# Fitting a minibinder to a CZB domain

This site spreads across several helices, with greasy side chains lying among charged and polar ones. Covering the grease releases water, but burying a charge without a partner is expensive, so a binder must negotiate both. The target is a CZB domain-containing protein from an unclassified Sulfuricurvum, and the binder is a 93-residue, three-helix minibinder.

Target: MFKSNAYKSIVNGEKETEFSDHHNCRLGQWYDGGVGHDRFGHLGSFKPMEKPHEVVHKMVHTNMVFIEGEDRSIEHQEEVLNNFKTMEDASHELFGLLDNLIKESEDDLMKRANLA

Starting binder: NLISLAEEAKKEYKEGKKEWNKKVDKLLKKSSDDDDDDDDKKGKKKKFKKILKERAKRYKAELVYLELKLMIQAGNIPDSEVIEELIDLIKDF

A model of the two together, with the target as the first chain:
Amino acid sequence: MFKSNAYKSIVNGEKETEFSDHHNCRLGQWYDGGVGHDRFGHLGSFKPMEKPHEVVHKMVHTNMVFIEGEDRSIEHQEEVLNNFKTMEDASHELFGLLDNLIKESEDDLMKRANLA
Amino acid sequence: NLISLAEEAKKEYKEGKKEWNKKVDKLLKKSSDDDDDDDDKKGKKKKFKKILKERAKRYKAELVYLELKLMIQAGNIPDSEVIEELIDLIKDF
Repeated sequence: MFKSNAYKSIVNGEKETEFSDHHNCRLGQWYDGGVGHDRFGHLGSFKPMEKPHEVVHKMVHTNMVFIEGEDRSIEHQEEVLNNFKTMEDASHELFGLLDNLIKESEDDLMKRANLA
Repeated sequence: NLISLAEEAKKEYKEGKKEWNKKVDKLLKKSSDDDDDDDDKKGKKKKFKKILKERAKRYKAELVYLELKLMIQAGNIPDSEVIEELIDLIKDF
């Protein structure tokens, strides 16, 4: 929804929602001190997730500046499209790290089972 | 079966991402080459909005792919409740 709302906001020329920073969204709360931190915080792919997650939020916020004023996003379309491309690359990196995190969690659980 | 659904969703995700990247790259190329053409500016405005609308619609297909992938991987983790929460968090993202 966060990414989809960002695209819709540019198309409609008005914010579809209030866009949080990466600490105050549901995923950020899960990461900072929620279940994600408690269960996965020790795994190698956990800490590297923060930067790409932050980049997604920052690129959305940067593009929301272009909603102000008529046709501002169209006049700056190269910058808007490049920022969304950067956002999508960061999102792809974040999801790749989530895949690694799950695999690392599986390996950790298998090691514990073998020690028991 | 879940594995067959995951492979179909993966194919749809890859095709959608490739198409969107191609359209974005075309727009970025034209923007650097074209100056002072009023008819071209009107065409660029239409293409710009079309690409963003298409991406907003296709985002759901990417979520389905990620959800299926995580569900398959979570089948090997005893604490599925944590993974189900992660899937829900990614759907909101």

All structures and binding effects here are computed, not measured, and may be mistaken. Each variant is compared with the working design, the best so far. Mutations always belong to the binder, and the residues it touches to the target.

## 1. Y13Q/L28S/F48N

Q: In binder helix 1, Tyr13 hydrogen-bonds to target His92 and Leu28 covers Glu78 and Leu81. In helix 2, Phe48 nestles among Ile10, Ile74, Val80 and Leu81. With Y13Q/L28S/F48N, does the binder hold on any differently?

A: Yes, its predicted hold is far weaker, and no reliable pose emerges. Smaller polar side chains probably leave the greasy patch uncovered.

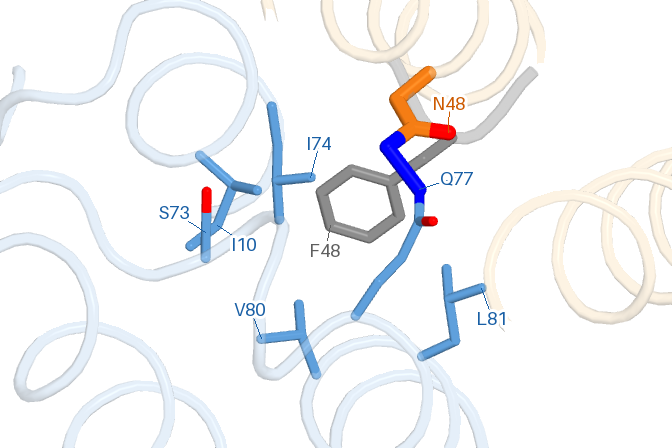
F48N near target Ile10, Ile74 and Leu81, with the old side chain gray, the new one orange and the target blue. Only one of the repeated predictions is pictured each time, with dashes for its possible hydrogen bonds; the description keeps to bonds found in a majority of the models.

## 2. Y13F/Y59F/I83V

Q: Binder Tyr13 bonds to target His92, Tyr59 (helix 2) rests on Lys3 and Ser4, and Ile83 (helix 3) meets Ile102. Is binding better with Y13F/Y59F/I83V?

A: No, it is predicted to be about the same. Binder Phe13 lies against His92 and Phe95, Phe59 adds Tyr7 and Glu88, and Val83 loses steady contact. Gains and losses may cancel.

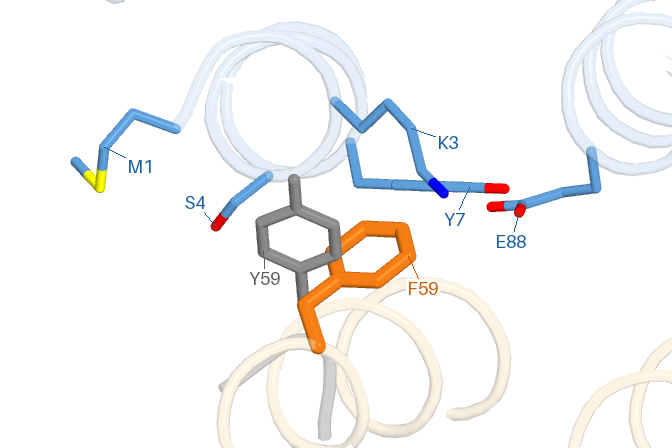
Y59F beside target Lys3, Ser4, Tyr7 and Glu88.

## 3. S31R/F48R/K49V

Q: Binder Ser31 (helix 1) grazes target Glu78, Phe48 fills the patch around Ile74, and Lys49 brushes Val11. Does S31R/F48R/K49V weaken or strengthen association?

A: It weakens predicted association greatly, leaving the pose uncertain. Putting a charge among nonpolar groups at position 48 is a plausible cause.

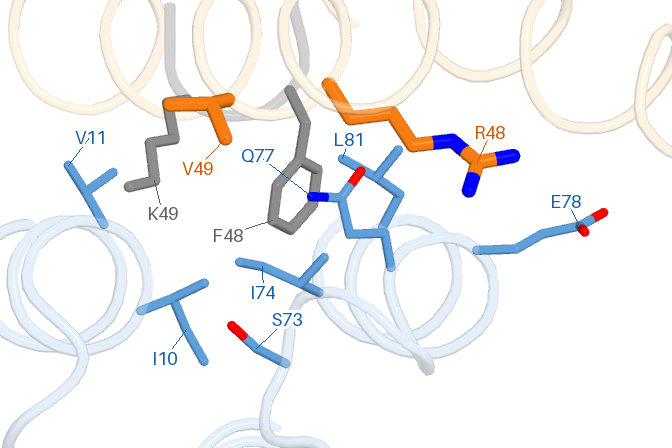
F48R and K49V near target Val11, Ile74 and Leu81.

## 4. D25W/I90S/F93Y

Q: Binder Asp25 (helix 1) pairs with target Lys85, Ile90 (helix 3) covers Phe95 and Leu98, and terminal Phe93 meets His53, Val56, Leu94 and Phe95. Does D25W/I90S/F93Y cost any binding?

A: Yes, the predicted loss is large, with no dependable pose. Removing a salt bridge and bringing hydroxyls into greasy surroundings could both contribute.

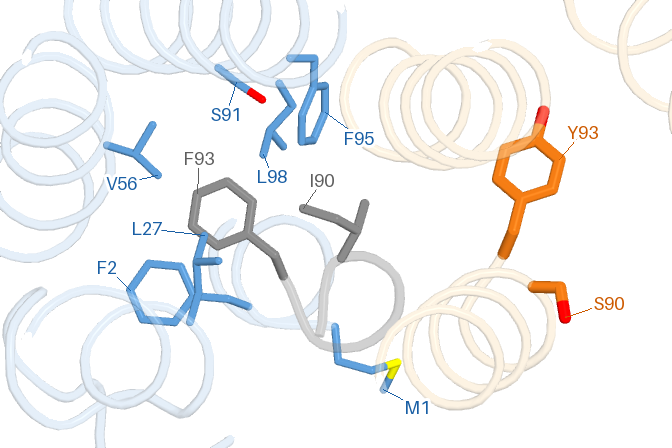
F93Y and I90S, overlaid on the earlier design's pose, near target Val56, Phe95 and Leu98.

## 5. E85I/D88F/I90Y

Q: In binder helix 3, Glu85 skims target Trp30 and Val35, Asp88 skims Arg26, and Ile90 covers Phe95 and Leu98. Is complex formation favoured or disfavoured by E85I/D88F/I90Y?

A: Neither, the prediction suggests. Binder Ile85 settles on Trp30 and Phe88 on Arg26, perhaps offsetting Tyr90, which finds no steady partner.

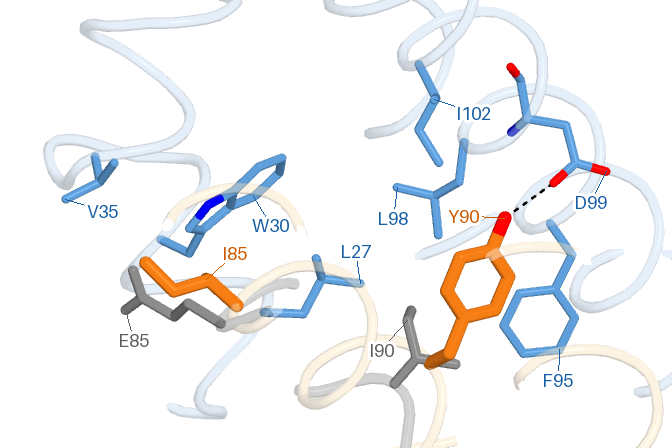
I90Y and E85I near target Trp30, Phe95 and Leu98.

## 6. K53R/D88S/F93Q

Q: Binder Lys53 (helix 2) touches target Val11, Asp88 grazes Arg26, and Phe93 sits by Val56 while its backbone bonds to Phe2 and Lys3. Does swapping in K53R/D88S/F93Q change the binder's hold?

A: Not really, as modelled. Binder Arg53 keeps Val11, Ser88 hydrogen-bonds to Arg26, and Gln93 shifts to Leu27. The terminal backbone bonds survive and may matter more than the ring.

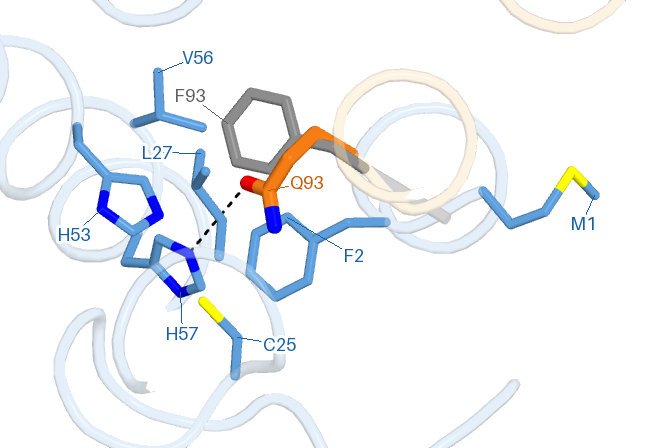
F93Q among target Phe2, Leu27, His53 and Val56.

## 7. L28M/L86Q/K91F

Q: Binder Leu28 covers target Glu78 and Leu81. In helix 3, Leu86 lies on Trp30 and Leu98, and Lys91 bonds to Met1 through its backbone. Does L28M/L86Q/K91F bind better?

A: No, predicted binding is worse and the pose unresolved. An amide at position 86 may suit its hydrophobic neighbours poorly, though it is not tested alone.

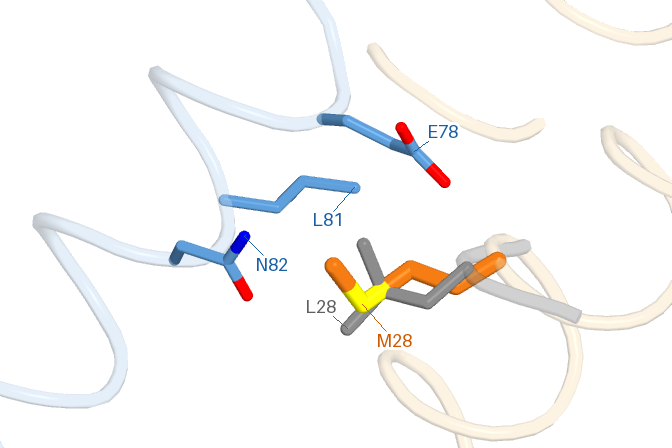
L28M near target Glu78, Leu81 and Asn82.

## 8. R55E/E62L/L66S

Q: Along binder helix 2, Arg55 rests on target Tyr7 and pairs with Glu88, Glu62 pairs with Lys3, and Leu66 touches Phe95. Does R55E/E62L/L66S weaken or strengthen association?

A: It weakens it in the prediction, which offers no trustworthy pose. Both salt bridges are removed, and binder Glu55 would probably repel target Glu88.

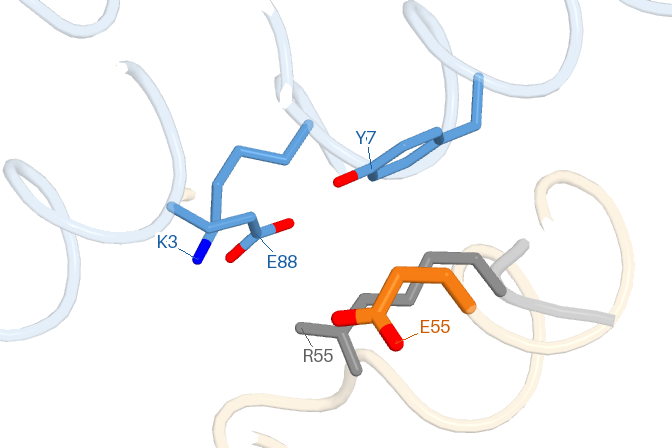
R55E beside target Lys3, Tyr7 and Glu88.

## 9. S31L/L66I/D92E

Q: Binder Ser31 grazes target Glu78, Leu66 touches Phe95, and Asp92 (helix 3) pairs with Arg26 and bonds to Phe2's backbone. Does S31L/L66I/D92E cost any binding?

A: No, it gains predicted binding and becomes the working design. Binder Leu31 lies across Gln77 and Glu78, Ile66 keeps Phe95, and Glu92 keeps its partners while adding a backbone bond to Met1. Longer reach may help, but the credit cannot be divided.

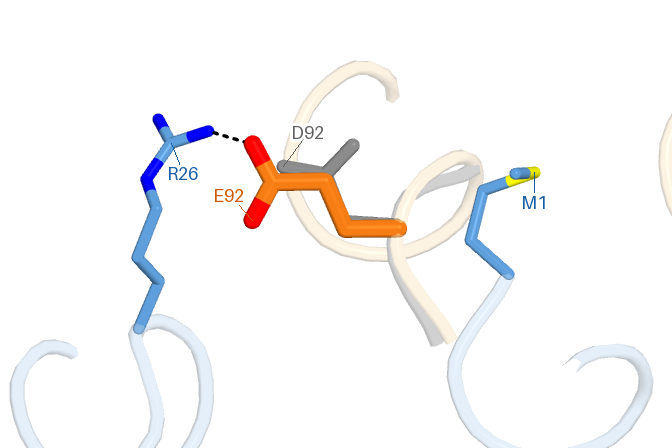
D92E beside target Met1 and Arg26.

## 10. L31S/K69V/D79S

Q: Binder Leu31 covers target Gln77 and Glu78, Lys69 (helix 2) pairs with Asp99, and loop residue Asp79 pairs with Arg39. Is complex formation favoured or disfavoured by L31S/K69V/D79S?

A: Disfavoured, by prediction. Binder Ser31 and Val69 hardly reach the target, and Ser79 has no steady contact. Losing packing and salt bridges together likely explains it.

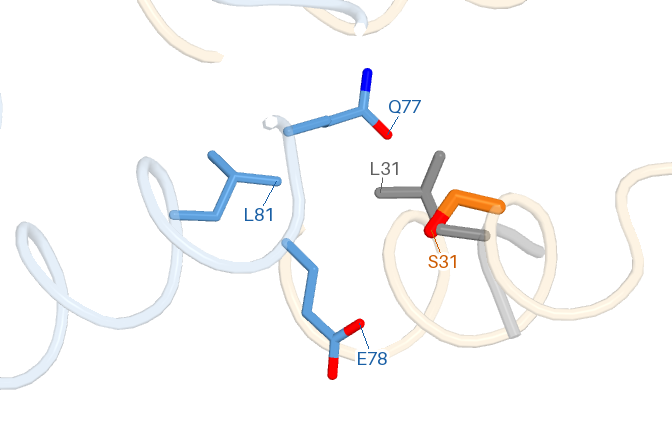
L31S near target Gln77, Glu78 and Leu81.

## 11. F48L/K53E/E62P

Q: Binder Phe48 fills the patch around target Ile74, Lys53 touches Val11, and Glu62 pairs with Lys3. With F48L/K53E/E62P, does the binder hold on differently?

A: Yes, it is expected to lose hold. Binder Leu48 no longer reaches Ile10, Ser73 or Val80, Glu53 keeps Val11, and Pro62 trades the salt bridge for contact with Phe95. Leucine may be too small, and proline may strain the helix.

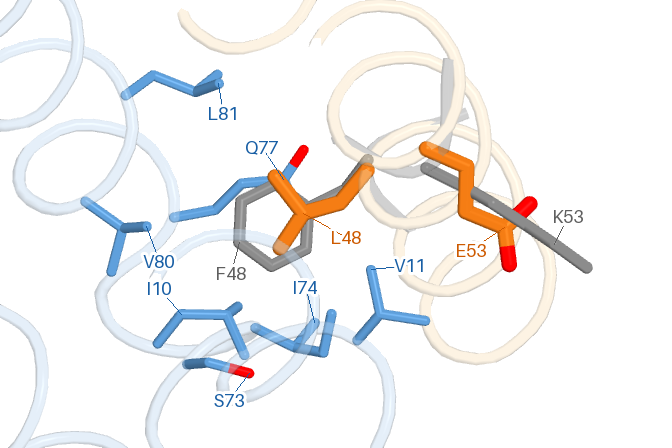
F48L and K53E near target Ile10, Val11, Ile74 and Val80.

## 12. F93M

Q: Binder Phe93 meets target His53, Val56, Leu94 and Phe95, with backbone bonds to Met1, Phe2 and Lys3. Is binding better with F93M?

A: No, it is computed to be about the same. Binder Met93 exchanges Leu94 and Phe95 for Leu27 and keeps the backbone bonds. Again, the ring appears dispensable.

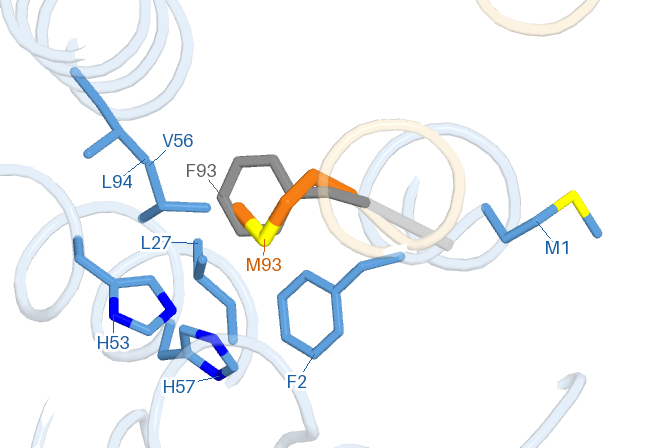
F93M among target Leu27, His53, Val56 and Leu94.

## 13. D25F/L31N/E62I

Q: Binder Asp25 pairs with target Lys85, Leu31 covers Gln77 and Glu78, and Glu62 pairs with Lys3. Does D25F/L31N/E62I weaken or strengthen association?

A: It weakens modelled association. Binder Phe25 finds no steady partner, Ile62 just brushes Phe95, and Asn31 hydrogen-bonds to Gln77. The hydrophobic replacements apparently bury too little to repay the lost salt bridges.

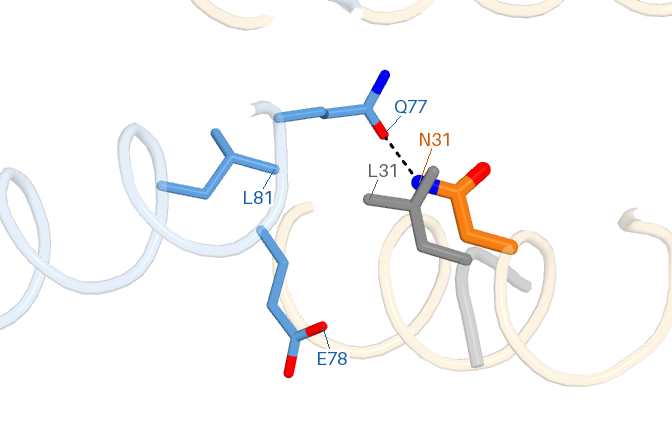
L31N near target Gln77, Glu78 and Leu81.

## 14. Y59M/K69Y/I83W

Q: Binder Tyr59 bonds to target Lys3 and touches Ser4, Lys69 pairs with Asp99, and Ile83 meets Phe40 and Ile102. Does Y59M/K69Y/I83W cost any binding?

A: No, predicted binding improves, and all three mutations carry forward. Binder Met59 lies along Lys3, Tyr7 and Glu88, Tyr69 hydrogen-bonds to Asp99, and Trp83 adds Leu101. Binder Lys10 also now pairs with Asp99. Broader packing with that charge still satisfied may explain the gain.

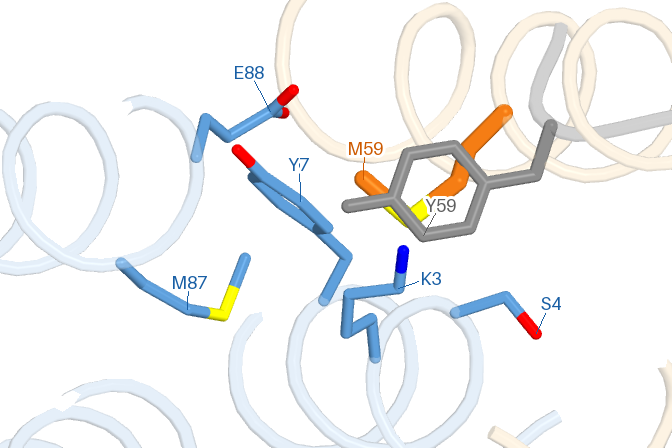
Y59M beside target Lys3, Tyr7 and Glu88.

## 15. L31E/I77V/W83M

Q: Binder Leu31 touches target Gln77, loop residue Ile77 meets Ile102 and Glu106, and Trp83 covers Phe40, Leu101 and Ile102. Is complex formation favoured or disfavoured by L31E/I77V/W83M?

A: Neither, as predicted. Binder Glu31 loses steady contact, Val77 gives up Ile102, and Met83 gives up Leu101. The contacts do not explain this tolerance, but neither Leu31 nor Trp83 seems essential.

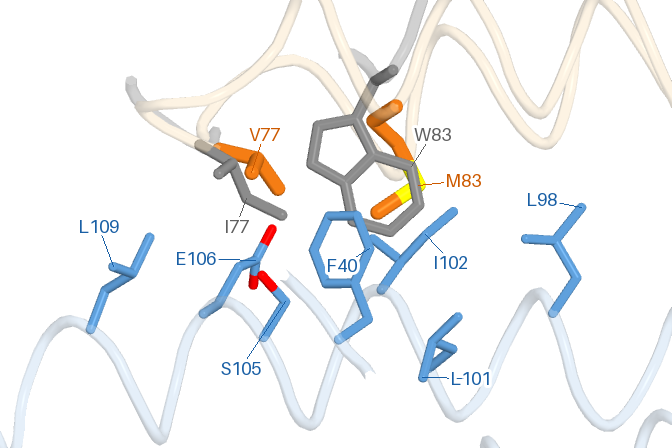
W83M and I77V near target Phe40, Leu101, Ile102 and Glu106.

## 16. I77H

Q: Binder Ile77 leans on target Ile102 and Glu106. If we swap in I77H, does the binder hold on differently?

A: Yes, it is predicted to hold better, and this becomes the working design. Binder His77 keeps that packing and hydrogen-bonds to Ser105 and the backbone of Glu106. A flat ring with polar nitrogens seems well suited to this partly greasy, partly polar edge.

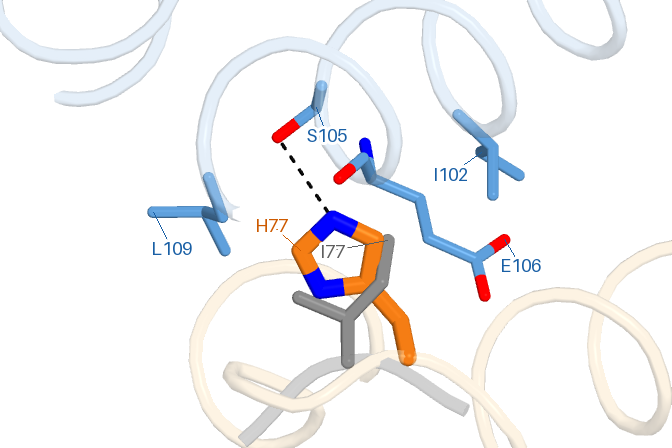
I77H beside target Ile102, Ser105 and Glu106.

## 17. F48Q/K49H/Y69W

Q: Binder Phe48 covers target Ile74, Val80 and Leu81, Lys49 pairs with Asp71 and bonds to Ser73 and Ile10's backbone, and Tyr69 bonds to Asp99. Is binding better with F48Q/K49H/Y69W?

A: No, it is predicted to be far worse. Binder Gln48 hydrogen-bonds to Ser73 and Gln77 but abandons Val80 and Leu81, while His49 retains only a contact with Val11. Trp69 still bonds to Asp99, so suspicion falls on the other two.

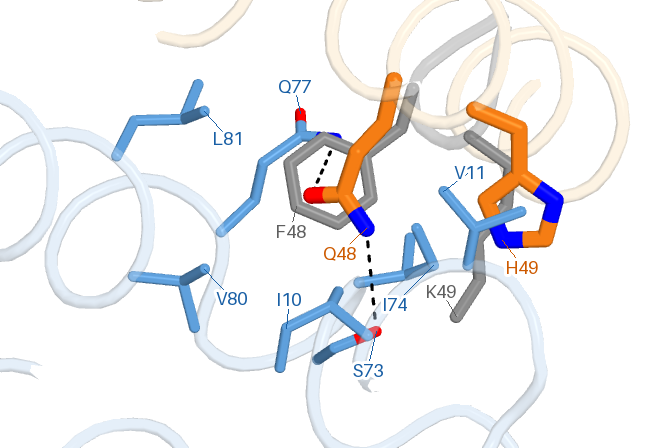
F48Q and K49H near target Val11, Ser73, Gln77 and Leu81.

## 18. K53Q/L89H/I90V

Q: Binder Lys53 touches target Val11, Leu89 (helix 3) rests on Arg26 and Trp30, and Ile90 covers Phe95 and Leu98. Does K53Q/L89H/I90V weaken or strengthen association?

A: The prediction says it weakens it. Binder Gln53 and His89 keep their partners, but Val90 loses Leu98, and Lys49 lets go of Asp71. Thinner, more polar packing along helix 3 may contribute.

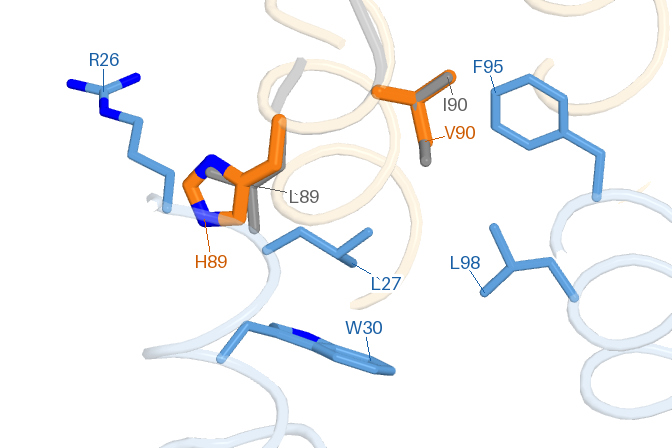
L89H and I90V near target Arg26, Trp30, Phe95 and Leu98.

## 19. R55S

Q: Binder Arg55 rests on target Tyr7 and pairs with Glu88. Does R55S cost any binding?

A: Yes, predicted binding falls. Binder Ser55 still touches Tyr7, but the salt bridge goes, as do binder Trp20's hydrogen bonds to Tyr7 and Glu88. Arginine probably helps organize this polar cluster.

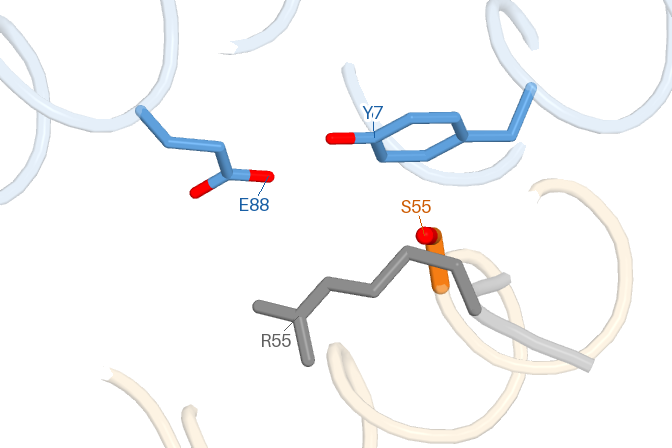
R55S beside target Tyr7 and Glu88.

## What this target wants

The best design is variant 16, carrying S31L/Y59M/L66I/K69Y/I77H/I83W/D92E. Its interface is confidently modelled, and it is predicted to bind far better than the start.

Final binder: NLISLAEEAKKEYKEGKKEWNKKVDKLLKKLSDDDDDDDDKKGKKKKFKKILKERAKRMKAELVYIELYLMIQAGNHPDSEVWEELIDLIKEF

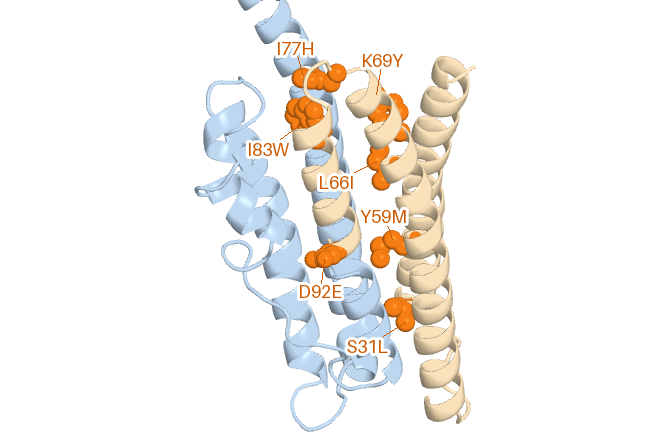
The final complex, with the target pale blue, the binder pale orange and side chains that differ from the start as orange spheres.

The predictions favour a large hydrophobic ring at binder position 48, against target Ile74, Val80 and Leu81. Every variant replacing it fares worse, although each carries other mutations. They also favour leucines at binder 28, 86 and 89, on target Leu81, Leu98 and Trp30.

Among polar contacts, single mutations give the clearest evidence: arginine at binder 55 for target Glu88, and histidine at 77 for Ser105 and Glu106. Grouped mutations suggest keeping the charges at binder 25, 49, 62 and 79, and a hydrogen-bond donor at 69 facing target Asp99. Binder positions 31, 83 and 93 are more forgiving, with the terminus apparently relying on backbone bonds.

The predictions discourage shrinking the hydrophobic anchors or making them polar, and trading a salt bridge for a greasy side chain that has nothing to cover.